How do you grip a protein surface that mixes oily and charged chemistry? Our target, a class I SAM-dependent methyltransferase from Candidatus Woesebacteria, presents aromatic and aliphatic side chains among acids, bases and exposed backbone. Our binder, a three-helix, 81-residue miniprotein, has to accommodate them all.

Here is the target: MKYTPGWSSHYPVLIKVFEHTKGDVLELGMGLFSTPLLHWLCMDQHRKLISLDRQQKYFDLNRRFQSDTHKIYLVEDWNKVDINHSWSFALVDHDPAERRIEEIKKIANNTQYVIVHDTDPKENKYYHYDQIYPLFKYRYDYTLCSPNTTVLSNFFDLDFLYNKTNDKIQI

And here is the starting binder: MSEEERRRVLRELIDIAEDAEGFPPSIVRVGIELILLFEKMDDLKQRGELNRRELRELIREMKRIIERYVRAVRAFKRRER

Here is the predicted structure of the unmutated complex.
């Protein structure tokens, strides 16, 4: 498996949303970068973190993070996973590609911020994100670090994601 | 796989990506620094040496590394224009 800087392109958004929120965190799709980042942030702030992935290799890579604050699960069938819970935010980065919009639909109205990775317009033919954007009142596209990361919410505007003077991390 | 083996494999993968993909060294270096920081945090946790003060310090370092990542990407895109 090859490392690429694109696997951490969501980091600025993840940190900004984490700092802006309180409460439980959902990670759909584990990896080398998102899973450790969220693990340590949630441990420090005593926030519950649930991480789910279908791929055995990512489960095995990250299973060491299993703890009081962080529960990690291997998924066999996304249709049987119960994610109907109140989430402060959720990262959507799982496989297969066509599943992402199905999980987004399930959490659109119980998650304060839905963070979606790989949202470059050319990727719509694989992920079909155009089908779920109308389900949300607020949308912010982060395009500095490629691939794009998009934040969606039905509850709150996303003004905090725009850079202001230097009192927070600049994304 | 042992922690040392995992760290070595990740470092080797980053070196290969830097050579083959043509990413600016400053952007690839941030990824390496993050991996090494996570390995340090893992090691301290396993040894029972990661107290609350140290965890906060390492998280601050993590955020500083990510700030450098953003600045490096922004500088790179400015030069491409």

All structures and binding effects here are computed, and would take experiments to confirm. Each round mutates the reference, our best binder so far.

## Round 1: Arg6 and Ile35

If we make R6K and I35V, the binder is predicted to bind about equally well. Lys6, in helix 1, leaves the target's Leu61 and Arg64, but binder Arg8 takes over, like-charge proximity included. In helix 2, the smaller Val35 still reaches target Phe33. We keep the starting design.

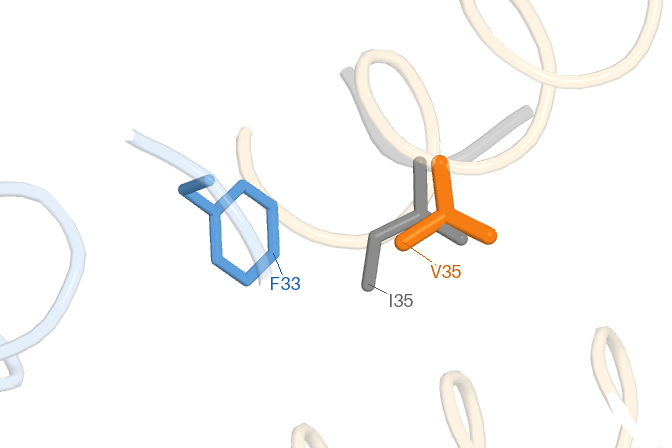
I35V beside target Phe33, with the old side chain gray, the new one orange and target residues blue. The close-ups each come from a single predicted structure, whose polar contacts are dashed; the text follows the consensus of the predictions, so the two can differ.

## Round 2: Phe23 and Arg71

Next come F23V and R71E, and predicted binding improves. In the binder's first loop, Val23 keeps target Pro5 and adds Lys2. Position 71, in helix 3, has no lasting target contact either way, so any contribution is presumably indirect. We cannot divide the credit, and both mutations enter the reference.

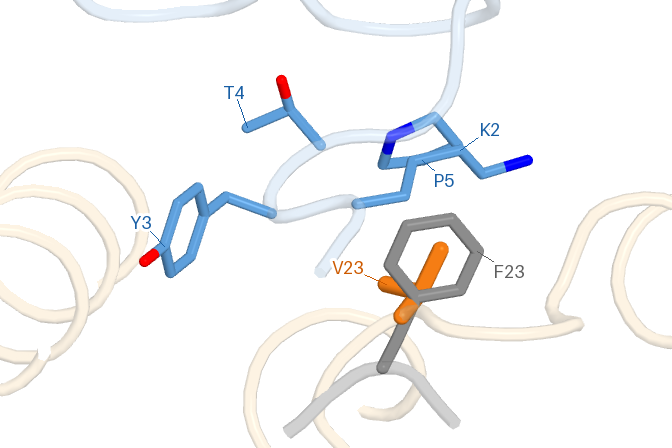
F23V with target Lys2, Tyr3, Thr4 and Pro5.

## Round 3: Glu12, Lys63 and Arg74

The mutant E12D, K63H, R74K is predicted to be affinity-reducing. Asp12 still meets target Leu32. In helix 3, however, His63 trades a salt bridge with target Glu19 for contact with Ile15 and Ile169, and Lys74 loses the hydrogen bond to target Ile171's backbone. Positive charge alone apparently cannot replace arginine there.

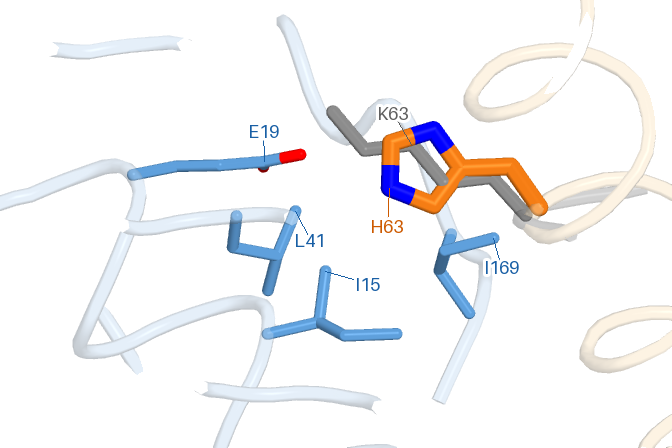
K63H with target Ile15, Glu19, Leu41 and Ile169.

## Round 4: Gly31, Phe38 and Ile66

Carrying G31A, F38W and I66V, the binder is expected to outperform the reference. In helix 2, alanine's methyl rests against target Trp7 and Phe33, which glycine only grazed. Trp38 keeps target Pro36, Leu37 and Trp40 and adds a hydrogen bond to Tyr11, something phenylalanine's ring cannot offer. Val66, in helix 3, exchanges target Ile169 for Pro12. Any of these could help, and we carry all three forward.

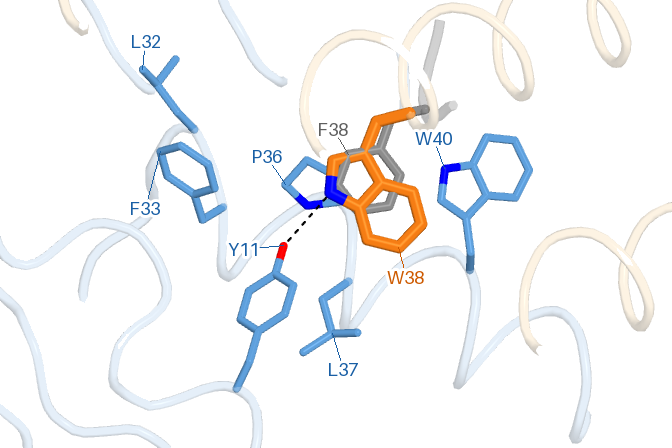
F38W among target Tyr11, Leu32, Phe33, Pro36, Leu37 and Trp40.

## Round 5: Trp38, Asp42 and Ile59

The W38F, D42F, I59V variant should, by prediction, bind less tightly than the reference. Phe38 gives up the bond to target Tyr11. One turn along, Phe42 touches target Arg64 and Phe65 but cannot form aspartate's salt bridge with Arg64. Val59 swaps target Leu41 for Trp40. The lost polar pairings are plausible causes.

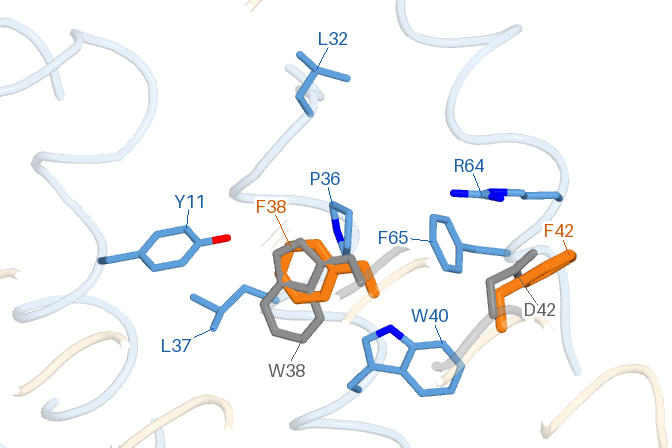
W38F and D42F near target Tyr11, Trp40, Arg64 and Phe65.

## Round 6: Val70 and Val73

If we introduce V70I and V73L, modelled binding weakens. In helix 3, Ile70 adds target Tyr11 to Pro12, while Leu73 leaves target Leu144 and Cys145 for Pro5 and Ser8. The whole binder shifts, suggesting little room for extra bulk here.

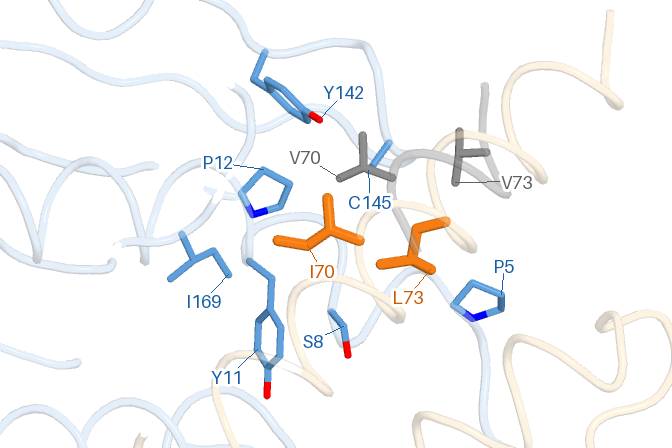
V70I and V73L near target Pro5, Ser8, Tyr11, Pro12 and Cys145.

## Round 7: Asp42 and Arg74

Now take D42F with R74Q: predicted binding deteriorates sharply. Phe42 lies against target Trp40 and Arg64, without the salt bridge. Gln74 keeps target Leu144 but loses the Ile171 backbone, and binder Trp38 loses its bond to target Tyr11. Losing widely separated anchors together may explain the size of the drop.

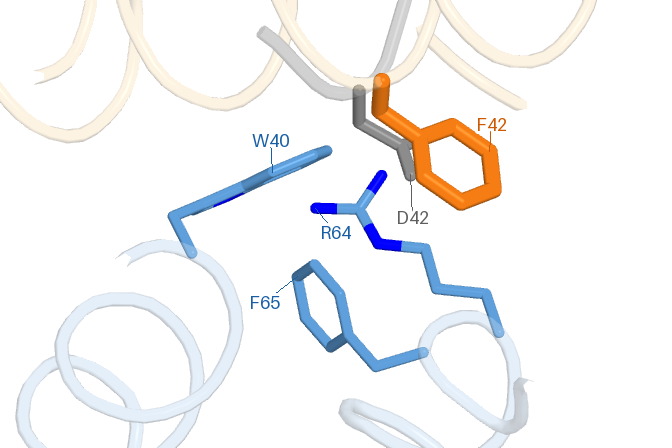
D42F beside target Trp40, Arg64 and Phe65.

## Round 8: Trp38, Leu55 and Ile59

The mutant W38R, L55I, I59P comes out as strongly affinity-reducing in the calculation. No reliable bound arrangement emerges, so we can only infer why. Arginine brings charge to the hydrophobic patch around target Leu37 and Trp40. Helix 3, which met target Trp40, Leu41 and Asp44 here, receives a beta-branched isoleucine and a helix-breaking proline.

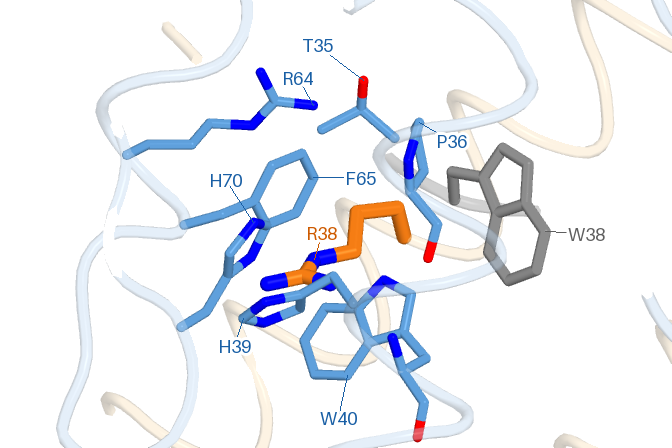
W38R laid onto the earlier design's pose, near target Pro36, Trp40 and Arg64.

## Round 9: Asp42 and Val73

With D42F and V73L, the binder is predicted to bind worse than the reference. Phe42 again forfeits the salt bridge to target Arg64. Leu73 keeps target Cys145 but exchanges Leu144 for Pro5. Both Leu73 variants shift the binder, hinting that valine fits better.

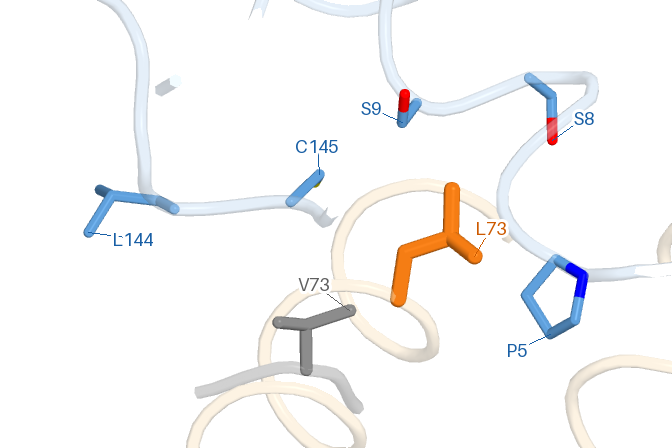
V73L with target Pro5, Ser8, Ser9, Leu144 and Cys145.

## Round 10: Met62, Lys63 and Val70

We expect the M62R, K63F, V70G variant to bind far less tightly. The model finds no trustworthy placement. Chemistry suggests three problems along helix 3: charge replaces methionine against target Ile15 and Leu37, phenylalanine cannot form the salt bridge with target Glu19, and glycine removes the side chain covering target Pro12.

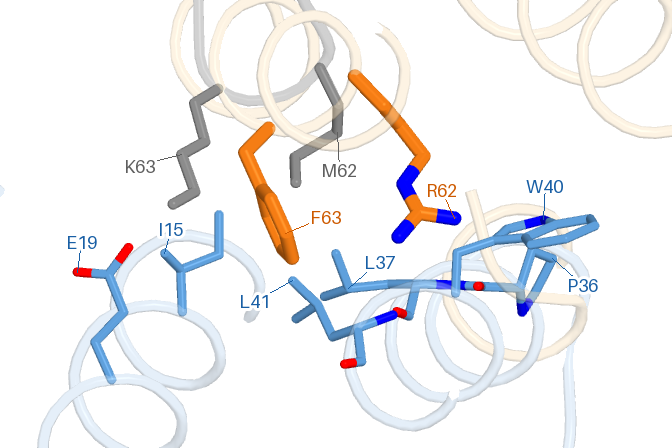
M62R and K63F laid onto the earlier design's pose, near target Ile15, Glu19 and Leu37.

## Round 11: Val23, Leu34 and Asp42

If we make V23I, L34H and D42E, predicted binding falls. Ile23 keeps target Pro5 but loses Trp7. His34 still meets target Tyr11 and Phe33, though it is more polar than leucine. Glu42, despite its charge, makes no salt bridge with target Arg64, so side-chain length may matter too.

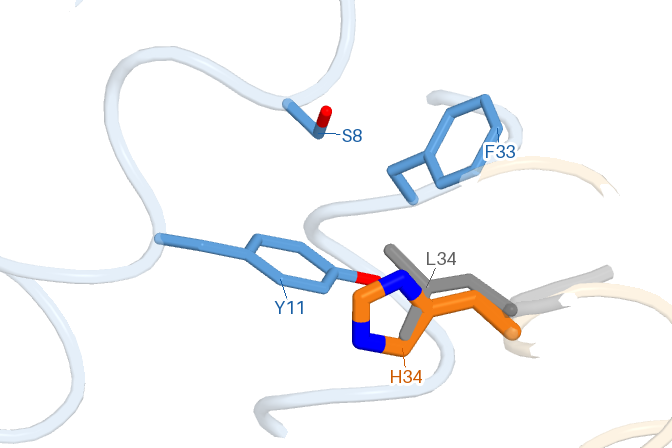
L34H with target Ser8, Tyr11 and Phe33.

## Round 12: Pro24 and Arg56

For P24K with R56H, computed binding deteriorates greatly. Lys24 loses proline's contact with target Met1 and probably loosens the loop. In helix 3, His56 reduces a salt bridge with target Asp44 to a hydrogen bond. The binder shifts, and either mutation could be responsible.

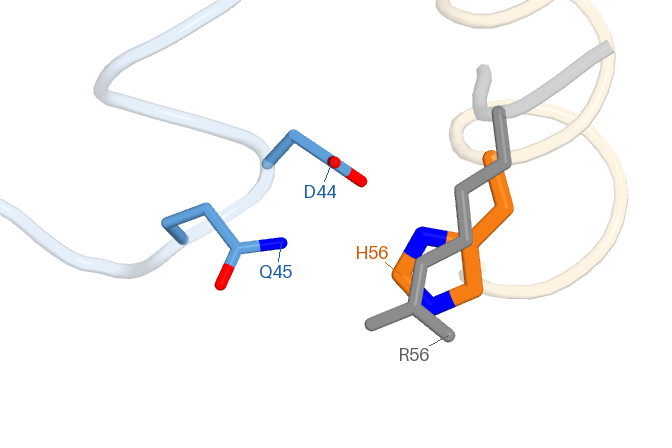
R56H beside target Asp44 and Gln45.

## Round 13: Val28 and Ala31

The mutant V28F, A31Q is predicted to be severely affinity-reducing. Phe28 moves from target Trp7 to Pro5. Gln31 also leaves Trp7, hydrogen-bonding to target Ser8 and the Pro5 backbone. The binder is displaced, so these larger side chains probably spoil the close approach of helix 2, new bonds notwithstanding.

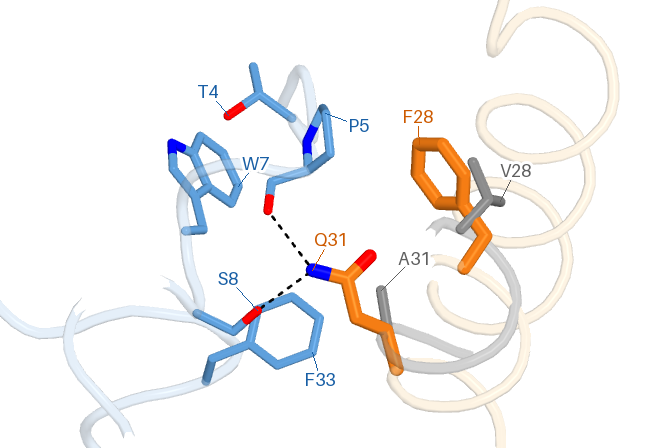
A31Q and V28F with target Thr4, Pro5, Trp7, Ser8 and Phe33.

## Round 14: Glu67 and Phe76

Carrying E67R and F76Y, the binder is expected to fall short of the reference. In helix 3, Glu67 only brushed target Lys168 and Ile169, whereas Arg67 hydrogen-bonds to Ile171's backbone. But Tyr76 loses target Met1, and binder Trp38 loses its bond to target Tyr11. Those losses may outweigh the gain.

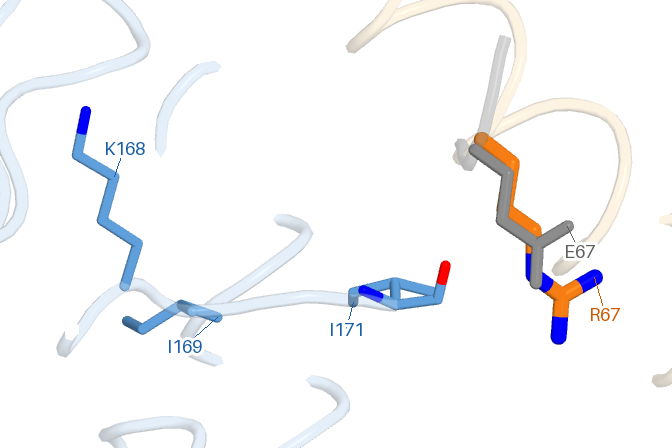
E67R with target Lys168, Ile169 and Ile171.

## Round 15: Asp42 and Arg74

The D42A, R74L variant should bind less tightly, according to the model. Ala42 scarcely reaches target Arg64. Leu74 retains target Leu144, but its hydrocarbon side chain cannot hydrogen-bond to Ile171. The same polar links go missing as in round 7.

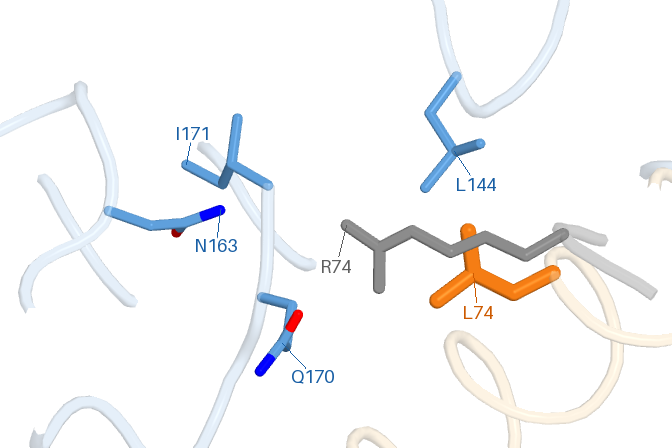
R74L with target Leu144, Asn163, Gln170 and Ile171.

## Round 16: Leu55 and Glu67

If we make L55M and E67M, the binder is predicted to bind worse. Met55 adds target Met43 to Trp40 and Asp44, and Met67 settles against target Ile169 and Ile171. These local gains don't explain the result. Elsewhere, the binder loses its hydrogen bond to target Tyr11 and some contact with Met1 and Trp7, which might.

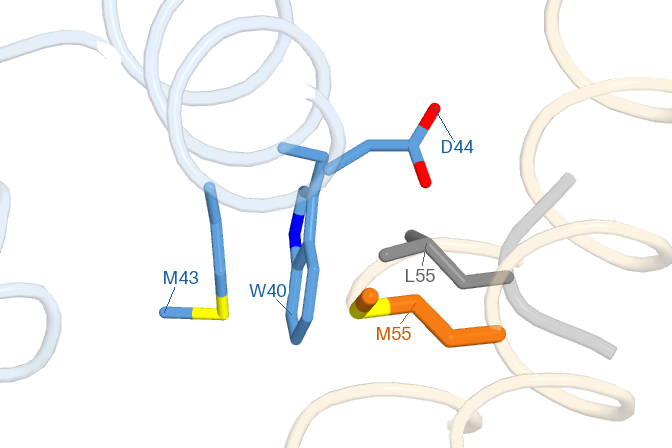
L55M with target Trp40, Met43 and Asp44.

## What this target wants

Our best predicted binder is the round 4 design, carrying F23V, G31A, F38W, I66V and R71E: MSEEERRRVLRELIDIAEDAEGVPPSIVRVAIELILLWEKMDDLKQRGELNRRELRELIREMKRIVERYVEAVRAFKRRER

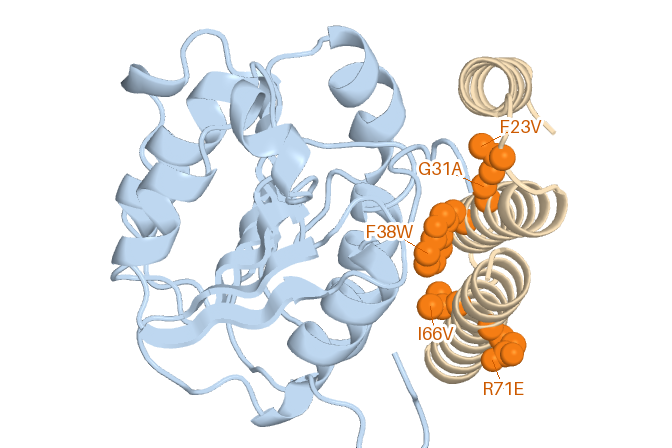
The final complex, with the target pale blue, the binder pale orange and side chains that differ from the start as orange spheres.

Every round combines mutations, so each position's role remains an inference. At the center, the predictions favor binder Trp38, covering target Pro36, Leu37 and Trp40 while hydrogen-bonding to Tyr11, with hydrophobic Leu34 and Met62 nearby. They favor compact nonpolar side chains where the surfaces come close: binder Val23, Val28 and Ala31 at target Trp7, Val66 and Val70 at target Pro12, and Val73 at target Leu144 and Cys145.

Around that core, they favor specific polar pairs, binder first: Asp42 with Arg64, Arg56 with Asp44, Lys63 with Glu19, and Arg74 with Ile171's backbone. They disfavor charge in the hydrophobic patches, extra bulk at binder positions 28, 31 and 73, proline or glycine within helix 3, and trading those polar pairs for more nonpolar contact.